Scientist: The target is an RNA polymerase sigma factor from Actinomycetes: MSGDGRREGLLVVRCQLGERAAFQELVQIWHAPLWRYVRGMVGSPHLADDLAQDAWVAVVRGLPRLRQPERFAPWLFTIARRTVADHLRQAYQASVTSVQEANAVVDGLSQRRADHDAGGSRPQRAATSGA
The starting design is a 68-residue minibinder: MSIEELIDEREREYRELAEAMAASMGPEDWERFLDRLERKFMRFIRWAGGSEDAEELRERFRRLIRRV

Predicted complex (target, then binder):
């Protein structure tokens, strides 16, 4: 076990025990790398700030359950990836809903002869059973 | 754990995060950080069913995370 990994693991244990100075130190070490990772996945610094904040909140809530303190770094970046993915999923869902709402308004207000042969058929999938 | 205990725990967690982050931010970023944190806290309050006291909890939270 490397000396840096052992020292970091001890810092994480101190955080798990509630030592506020330890958590401040952990944030000082990891905030910039975390922010850069998130920034690379989103196109806005303000969004990266917000999502990095979400990730840190998840860290505060989940850190007591981390059983291997030496694995903090990979665990942190897993949280970051999940945080960004959740955001992107929500943004996609909102965009799809807005287009569907706009299409419904247009269809209801104007019924033009604009039906063309659809470029591709929609495959019908059998309904899945069970859950 | 009671709803009130969950709210108190969440308030403490967010305050501790704010304290840890305060030295890392300029004034504009700090105000934005606090606004985001307050919104997250209020969303939790509404989820937990505490909306009757929500404004008092909001004001208390704002005082706790703001510093001179």
């Amino acid at each position: 076990m490397s000396g840096d990994g052992r020292r970091e693991g001890l810092l994480v244990v101190r955080c798990q025990l509630g030592e506020r100075a330890a958590f401040q130190e952990l944030v000082q070490i990891w905030h910039a790398p975390l922010w850069r990772y998130v920034r690379g996945m989103v196109g806005s610094p303000h969004l990266a700030d917000d999502l990095a904040q979400d990730a840190w909140v998840a860290v505060v809530r989940g850190l007591p359950r981390l059983r291997q303190p030496e694995r903090f770094a990979p665990w942190l970046f897993t949280i970051a990836r999940r945080t960004v993915a959740d955001h992107l999923r929500q943004a996609y869902q909102a965009s799809v809903t807005s287009v569907q709402e706009a299409n419904a308004v247009v269809d209801g207000l104007s019924q033009r002869r604009a039906d063309h042969d659809a470029g591709g058929s929609r495959p019908q999938r059998a309904a899945t059973s069970g859950a | 754990m009671s709803i009130e205990e969950l709210i108190d725990e969440r308030e403490r967690e967010y305050r501790e995060l704010a304290e840890a982050m305060a030295a890392s931010m300029g004034p504009e970023d700090w105000e934005r950080f606090l606004d985001r944190l307050e919104r997250k806290f209020m969303r939790f309050i509404r989820w937990a069913g505490g909306s009757e006291d929500a404004e008092e909890l909001r004001e208390r939270f704002r005082r706790l995370i703001r510093r001179v």
Where do they meet?

Colleague: On a helical surface of the target. Its hydrophobic residues Phe23, Val27, Trp56, Val57 and Val60 face the binder's first helix, with the target's Arg20 and Arg61 nearby. The binder's second helix covers a polar patch, the target's Asp50, Gln53 and Asp54. Every structure and binding outcome here comes from a prediction model, not from measurement.

Scientist: What does Arg32Gln + Leu37Arg do to the starting design?

Colleague: It is predicted to be deleterious. The binder's Arg32 rests against the target's His46, and its Leu37 against Gln53. The variant has no reliable placement, so its contacts are unknown. A charge may fit poorly where leucine packs, but either substitution could be responsible.

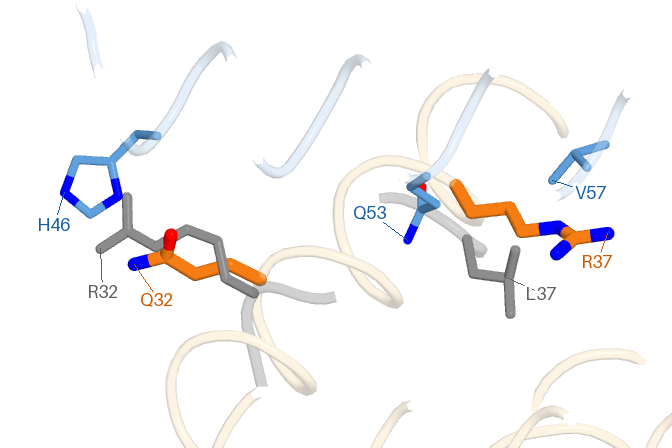
Arg32Gln + Leu37Arg near the target's His46 and Gln53, with old side chains gray, new ones orange and target residues blue. In every panel, a dashed line is a polar contact in that particular model; the text goes by what most predictions agree on, which may be fewer bonds.

Scientist: And Arg10Asn + Leu37Asn?

Colleague: Also deleterious in the prediction. The binder's Arg10 lies against the target's Arg61 despite their shared positive charge. Asparagine removes that repulsion, but it is short and favors helices less, and at binder position 37 it replaces a nonpolar surface. No convincing complex forms.

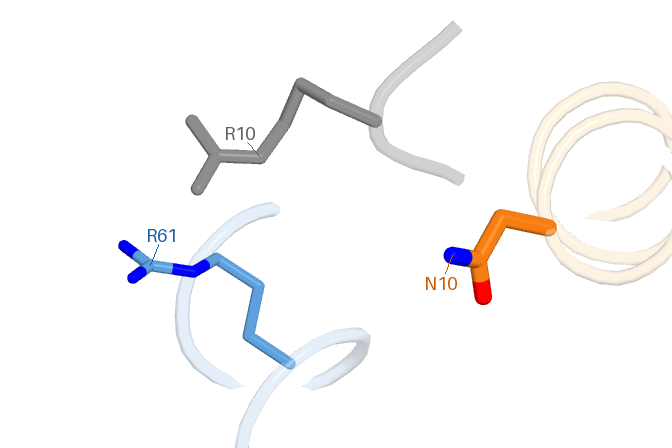
Arg10Asn beside the target's Arg61.

Scientist: How about Arg10Lys + Glu19Val?

Colleague: The model rates it deleterious and cannot settle on a binding mode. Lysine keeps the positive charge near the target's Arg61, while valine cannot make the salt bridge that the binder's Glu19 forms with the target's Arg20.

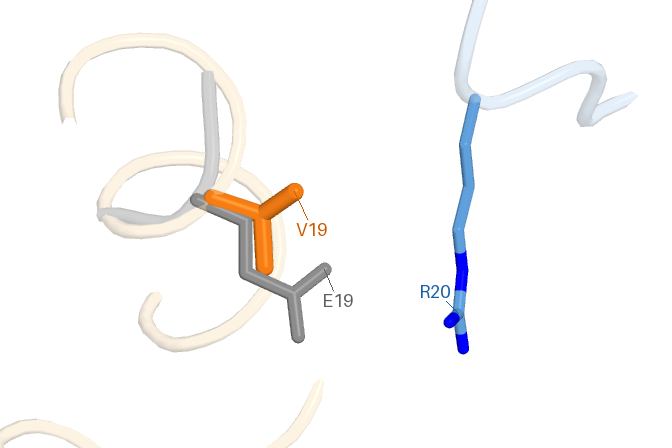
Glu19Val beside the target's Arg20.

Scientist: What happens with Glu13Thr + Asp29Trp + Phe33Leu?

Colleague: The predicted effect is deleterious, with the docking left uncertain. The binder's Asp29 sits near the like-charged target Asp49, so replacing it could bring relief. However, the binder's Glu13 leans on the target's Val60 and its Phe33 on Gln53, and both become smaller.

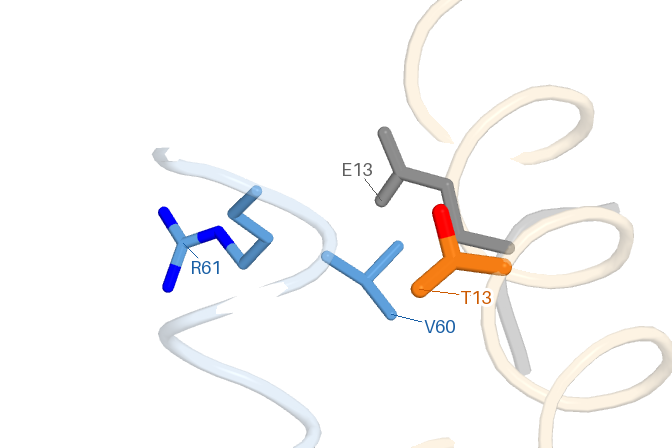
Glu13Thr near the target's Val60 and Arg61.

Scientist: What about Arg10Leu alone?

Colleague: That is predicted to be deleterious. It removes the like charge beside the target's Arg61, yet the binder no longer docks convincingly. Arginine's packing may outweigh its repulsion in this design, though the contacts don't settle it.

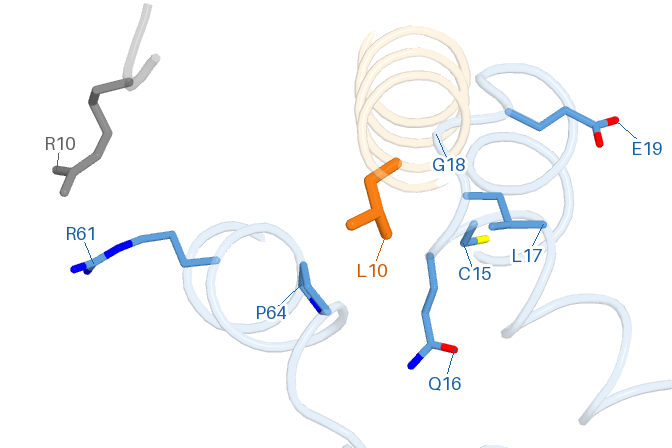
Arg10Leu with the target's Arg61 and Pro64 among the surrounding residues.

Scientist: And Glu13Val + Glu19Tyr + Lys40His?

Colleague: Deleterious, according to the model, with no dependable complex to inspect. The binder's Lys40 forms salt bridges with the target's Asp50 and Asp54, and histidine is shorter and mostly uncharged. The binder also gives up the Glu19 charge facing the target's Arg20 and the reach of Glu13 toward Val60.

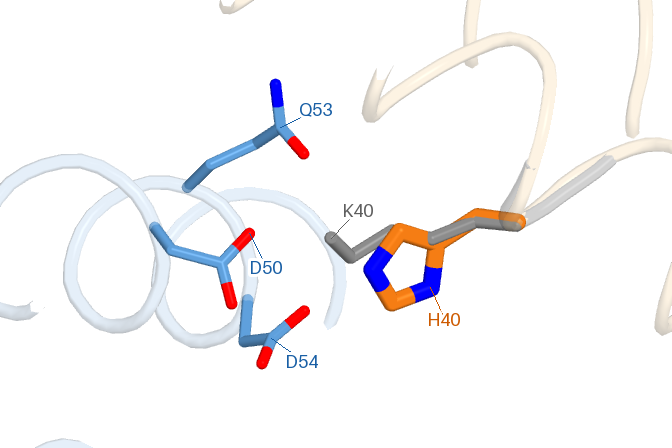
Lys40His near the target's Asp50, Gln53 and Asp54.

Scientist: How does Arg10Tyr + Glu13Ser + Arg36Leu fare?

Colleague: It comes out as deleterious in the prediction, and its position on the target is unclear. Leucine cannot reproduce the salt bridge from the binder's Arg36 to the target's Asp50, and serine offers the target's Val60 little surface. The tyrosine's own effect can't be separated out.

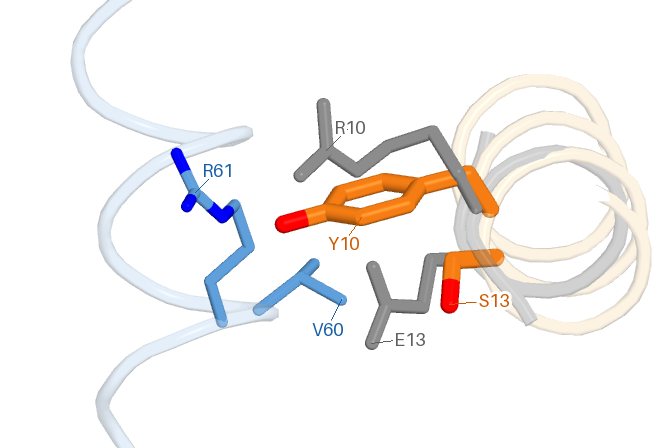
Arg10Tyr + Glu13Ser near the target's Val60 and Arg61.

Scientist: What of Arg10Ala + Phe33Leu?

Colleague: The pair is predicted to be deleterious, so the starting design remains the running best. Both substitutions shrink side chains that touch the target, at Arg61 and Gln53 respectively. Lost packing is plausible, but there is no trustworthy structure to confirm it.

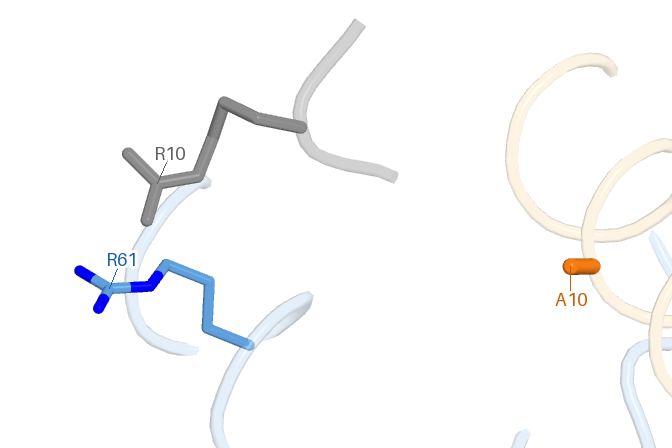
Arg10Ala beside the target's Arg61.

Scientist: What does Glu16Leu do?

Colleague: It is predicted to be strongly beneficial and becomes the running best. The binder's Glu16 only grazes the target's Arg20, whereas leucine packs against both Arg20 and Phe23. It probably extends the hydrophobic contact that the binder's neighboring Leu17 makes with the target's Phe23, Trp56 and Val57. Elsewhere, the binder's Arg36 gains a salt bridge to the target's Asp49, and its Lys40 loses packing against Asp54 while keeping that salt bridge.

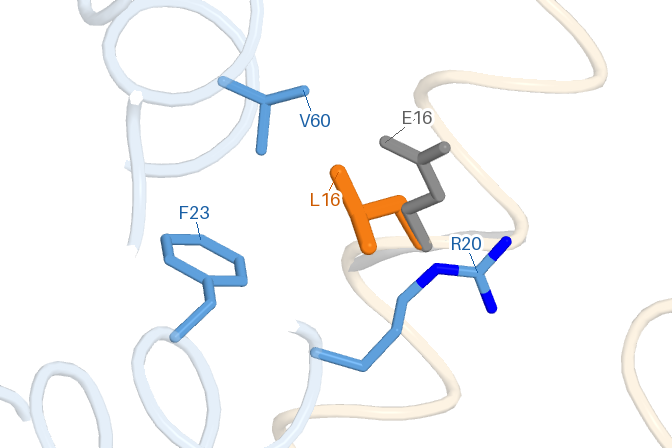
Glu16Leu with the target's Arg20, Phe23 and Val60.

Scientist: On that background, what about Phe33Ser + Arg36Phe?

Colleague: The prediction is strongly deleterious, with no credible docking. Serine removes the binder's ring from the target's Gln53, and phenylalanine replaces the positive charge serving the target's Asp49. An aromatic ring seems a poor partner for that acidic patch, though both substitutions may contribute.

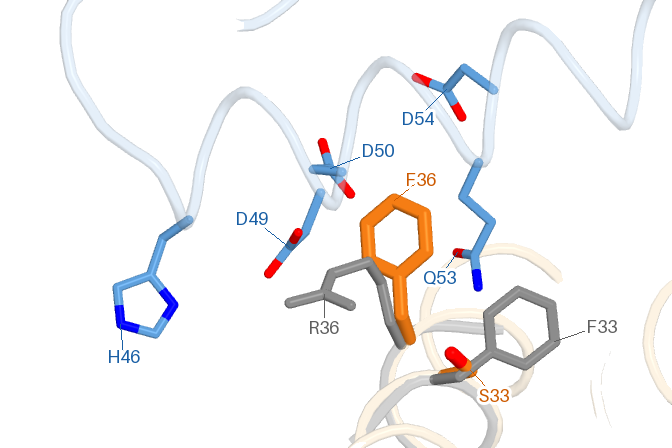
Phe33Ser + Arg36Phe near the target's Asp49, Asp50 and Gln53.

Scientist: And Arg10Leu + Ser24Glu?

Colleague: Strongly deleterious, the model predicts, and the binding mode is unresolved. The binder again loses its arginine against the target's Arg61, while its Ser24, which just brushes the target's Gln28, acquires a charge. Since Arg10Leu is unfavorable alone in the starting design, glutamate need not be the cause.

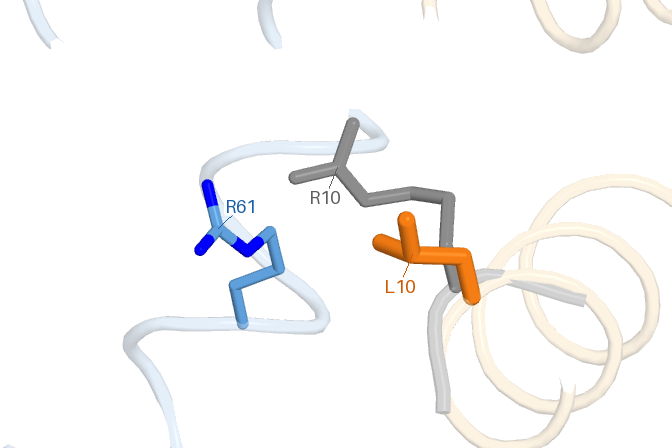
Arg10Leu beside the target's Arg61.

Scientist: What comes of Leu6Lys + Leu16Met?

Colleague: It is predicted to be neutral, and the running best stays as it is. Binder position 6 makes no lasting contact with either side chain. Methionine at binder position 16 keeps the packing on the target's Phe23 but not on Arg20, suggesting that nonpolar contact with the ring matters more.

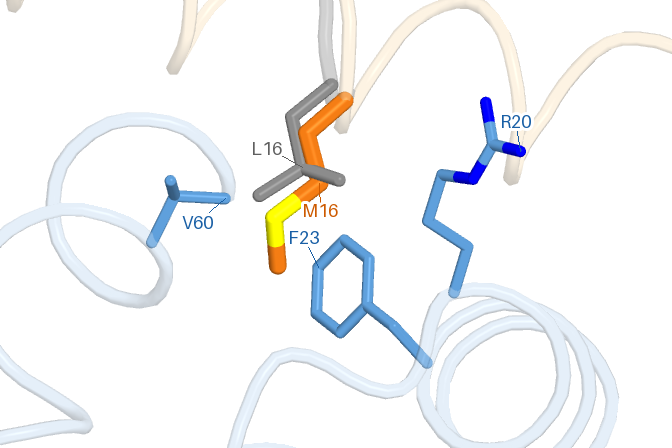
Leu16Met with the target's Arg20, Phe23 and Val60.

Scientist: How about Tyr14Ser + Leu37Val + Lys40Leu?

Colleague: The computed outcome is strongly deleterious, without a reliable complex. The binder's Lys40 hydrogen-bonds to the target's Gln53 and the backbone of Asp50, besides its salt bridges, and a leucine side chain can do none of that. The other substitutions shrink the binder's side chains against the target's Val57 and Gln53.

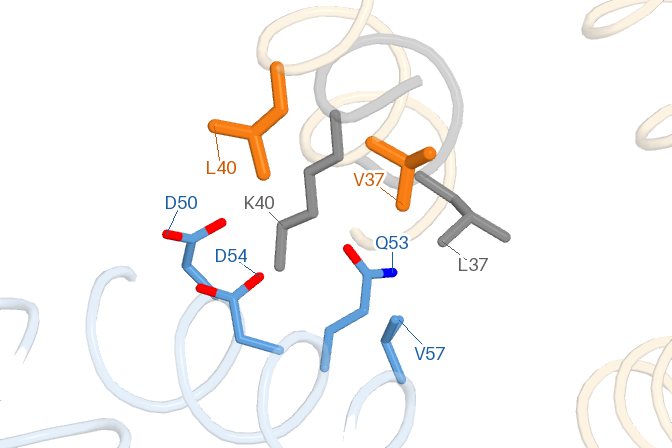
Leu37Val + Lys40Leu near the target's Asp50, Gln53, Asp54 and Val57.

Scientist: What does Ala23Lys + Ser24Ile do?

Colleague: It is predicted to be beneficial, and both substitutions are carried forward. The binder's small Ala23 and Ser24 hardly reach the target. Lysine now lies along the target's Gln24, and isoleucine meets its Gln28 and His31. The binder's Met21 also picks up the target's Trp56. Larger side chains appear to fill space at this edge, though neither is examined alone.

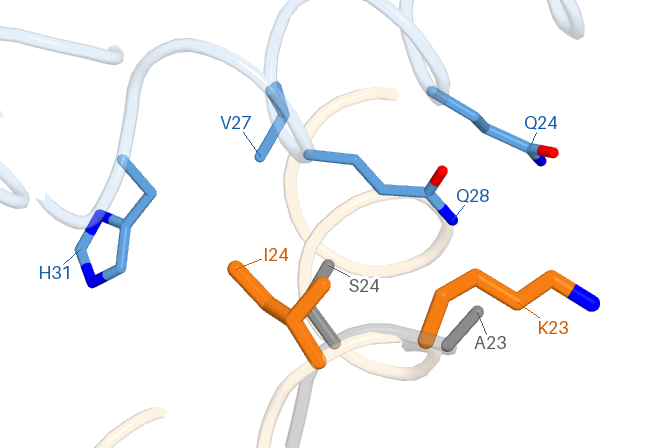
Ala23Lys + Ser24Ile with the target's Gln24, Val27, Gln28 and His31.

Scientist: And Arg15Phe + Phe33Trp?

Colleague: The model finds this beneficial, making it the running best. Replacing the binder's Arg15 removes a positive charge near the target's Arg20, although the phenylalanine makes no stable contact. The binder's Trp33 keeps the packing and backbone hydrogen bond that Phe33 has with the target's Gln53. Less repulsion or a broader ring could explain the gain.

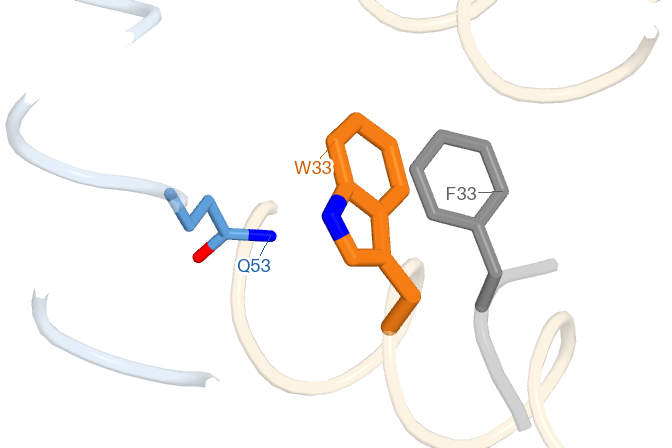
Phe33Trp beside the target's Gln53.

Scientist: What about Arg10Leu + Tyr14Leu + Phe44Ile?

Colleague: The combination is predicted to be beneficial, and all three enter the running best. The binder's Leu10 packs on the target's Arg61 without repulsion, and its Ile44 reaches that arginine too, where Phe44 has no consistent contact. Its Leu14 takes over the tyrosine's contact with the target's Val57. The binder's Leu37 also gains a backbone hydrogen bond to the target's Gln53, and Lys40 regains packing on Asp54. Given its earlier showings, Arg10Leu seems to depend on its surroundings, or its partners may outweigh its cost.

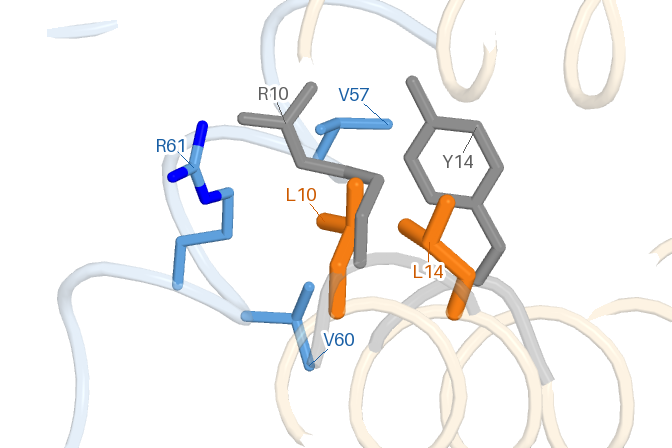
Arg10Leu + Tyr14Leu near the target's Val57, Val60 and Arg61.

Scientist: And Glu13Leu + Leu37Tyr?

Colleague: That is predicted to be strongly deleterious and is not kept. At binder position 13, leucine still touches the target's Val60 and Arg61 but loses glutamate's salt bridge to Arg61. The binder's Tyr37 packs on the target's Gln53 without the backbone hydrogen bond. Its Leu10, Leu14 and Leu16 lose their contacts with the target's Arg61, Val57 and Arg20 respectively, suggesting a shifted fit. New contacts from the binder's Glu9 to the target's Arg61, and from Arg36 to Asp49, evidently don't compensate.

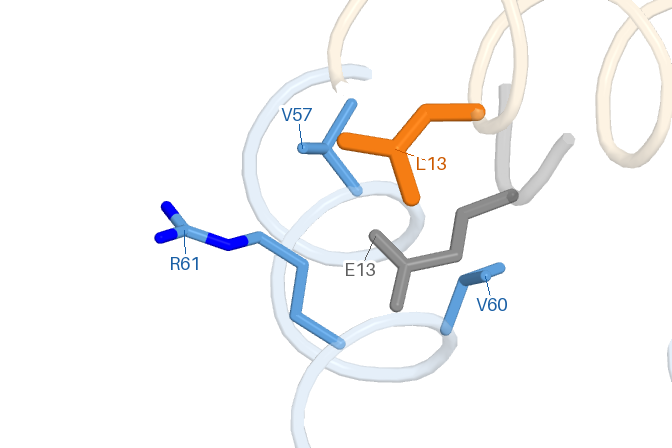
Glu13Leu near the target's Val57, Val60 and Arg61.

Scientist: Which design is best overall?

Colleague: The one from the Arg10Leu + Tyr14Leu + Phe44Ile step, which also carries Arg15Phe, Glu16Leu, Ala23Lys, Ser24Ile and Phe33Trp. It is predicted to be far better than the start, with a confidently modelled interface.
Its sequence is: MSIEELIDELERELFLLAEAMAKIMGPEDWERWLDRLERKFMRIIRWAGGSEDAEELRERFRRLIRRV

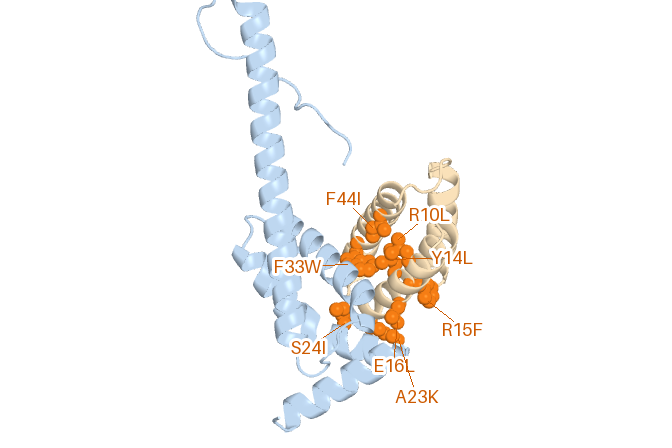
The whole final complex, with the target pale blue, the binder pale orange and side chains that differ from the start as orange spheres.

Scientist: So what does this target want from a binder?

Colleague: The predictions favor a nonpolar face on the first helix, with binder positions 14, 16, 17 and 20 covering the target's Phe23, Val27, Trp56 and Val57. Leucine at 16 is the clearest single gain, and methionine appears acceptable there. The other preferences rest on combined substitutions: larger side chains at binder positions 23 and 24, and aliphatic ones at 10 and 44 together beside the target's Arg61.

Around that face, they favor keeping complementary charges: the binder's Glu13 and Glu19 opposite the target's Arg61 and Arg20, and its Arg36 and Lys40 over the acidic patch around Asp50. The target's Gln53 appears best served by a large aromatic at binder position 33 and leucine at 37. They argue against shrinking or replacing those two with polar residues, trading salt bridges for hydrophobic side chains, or assuming that removing a like charge is enough by itself.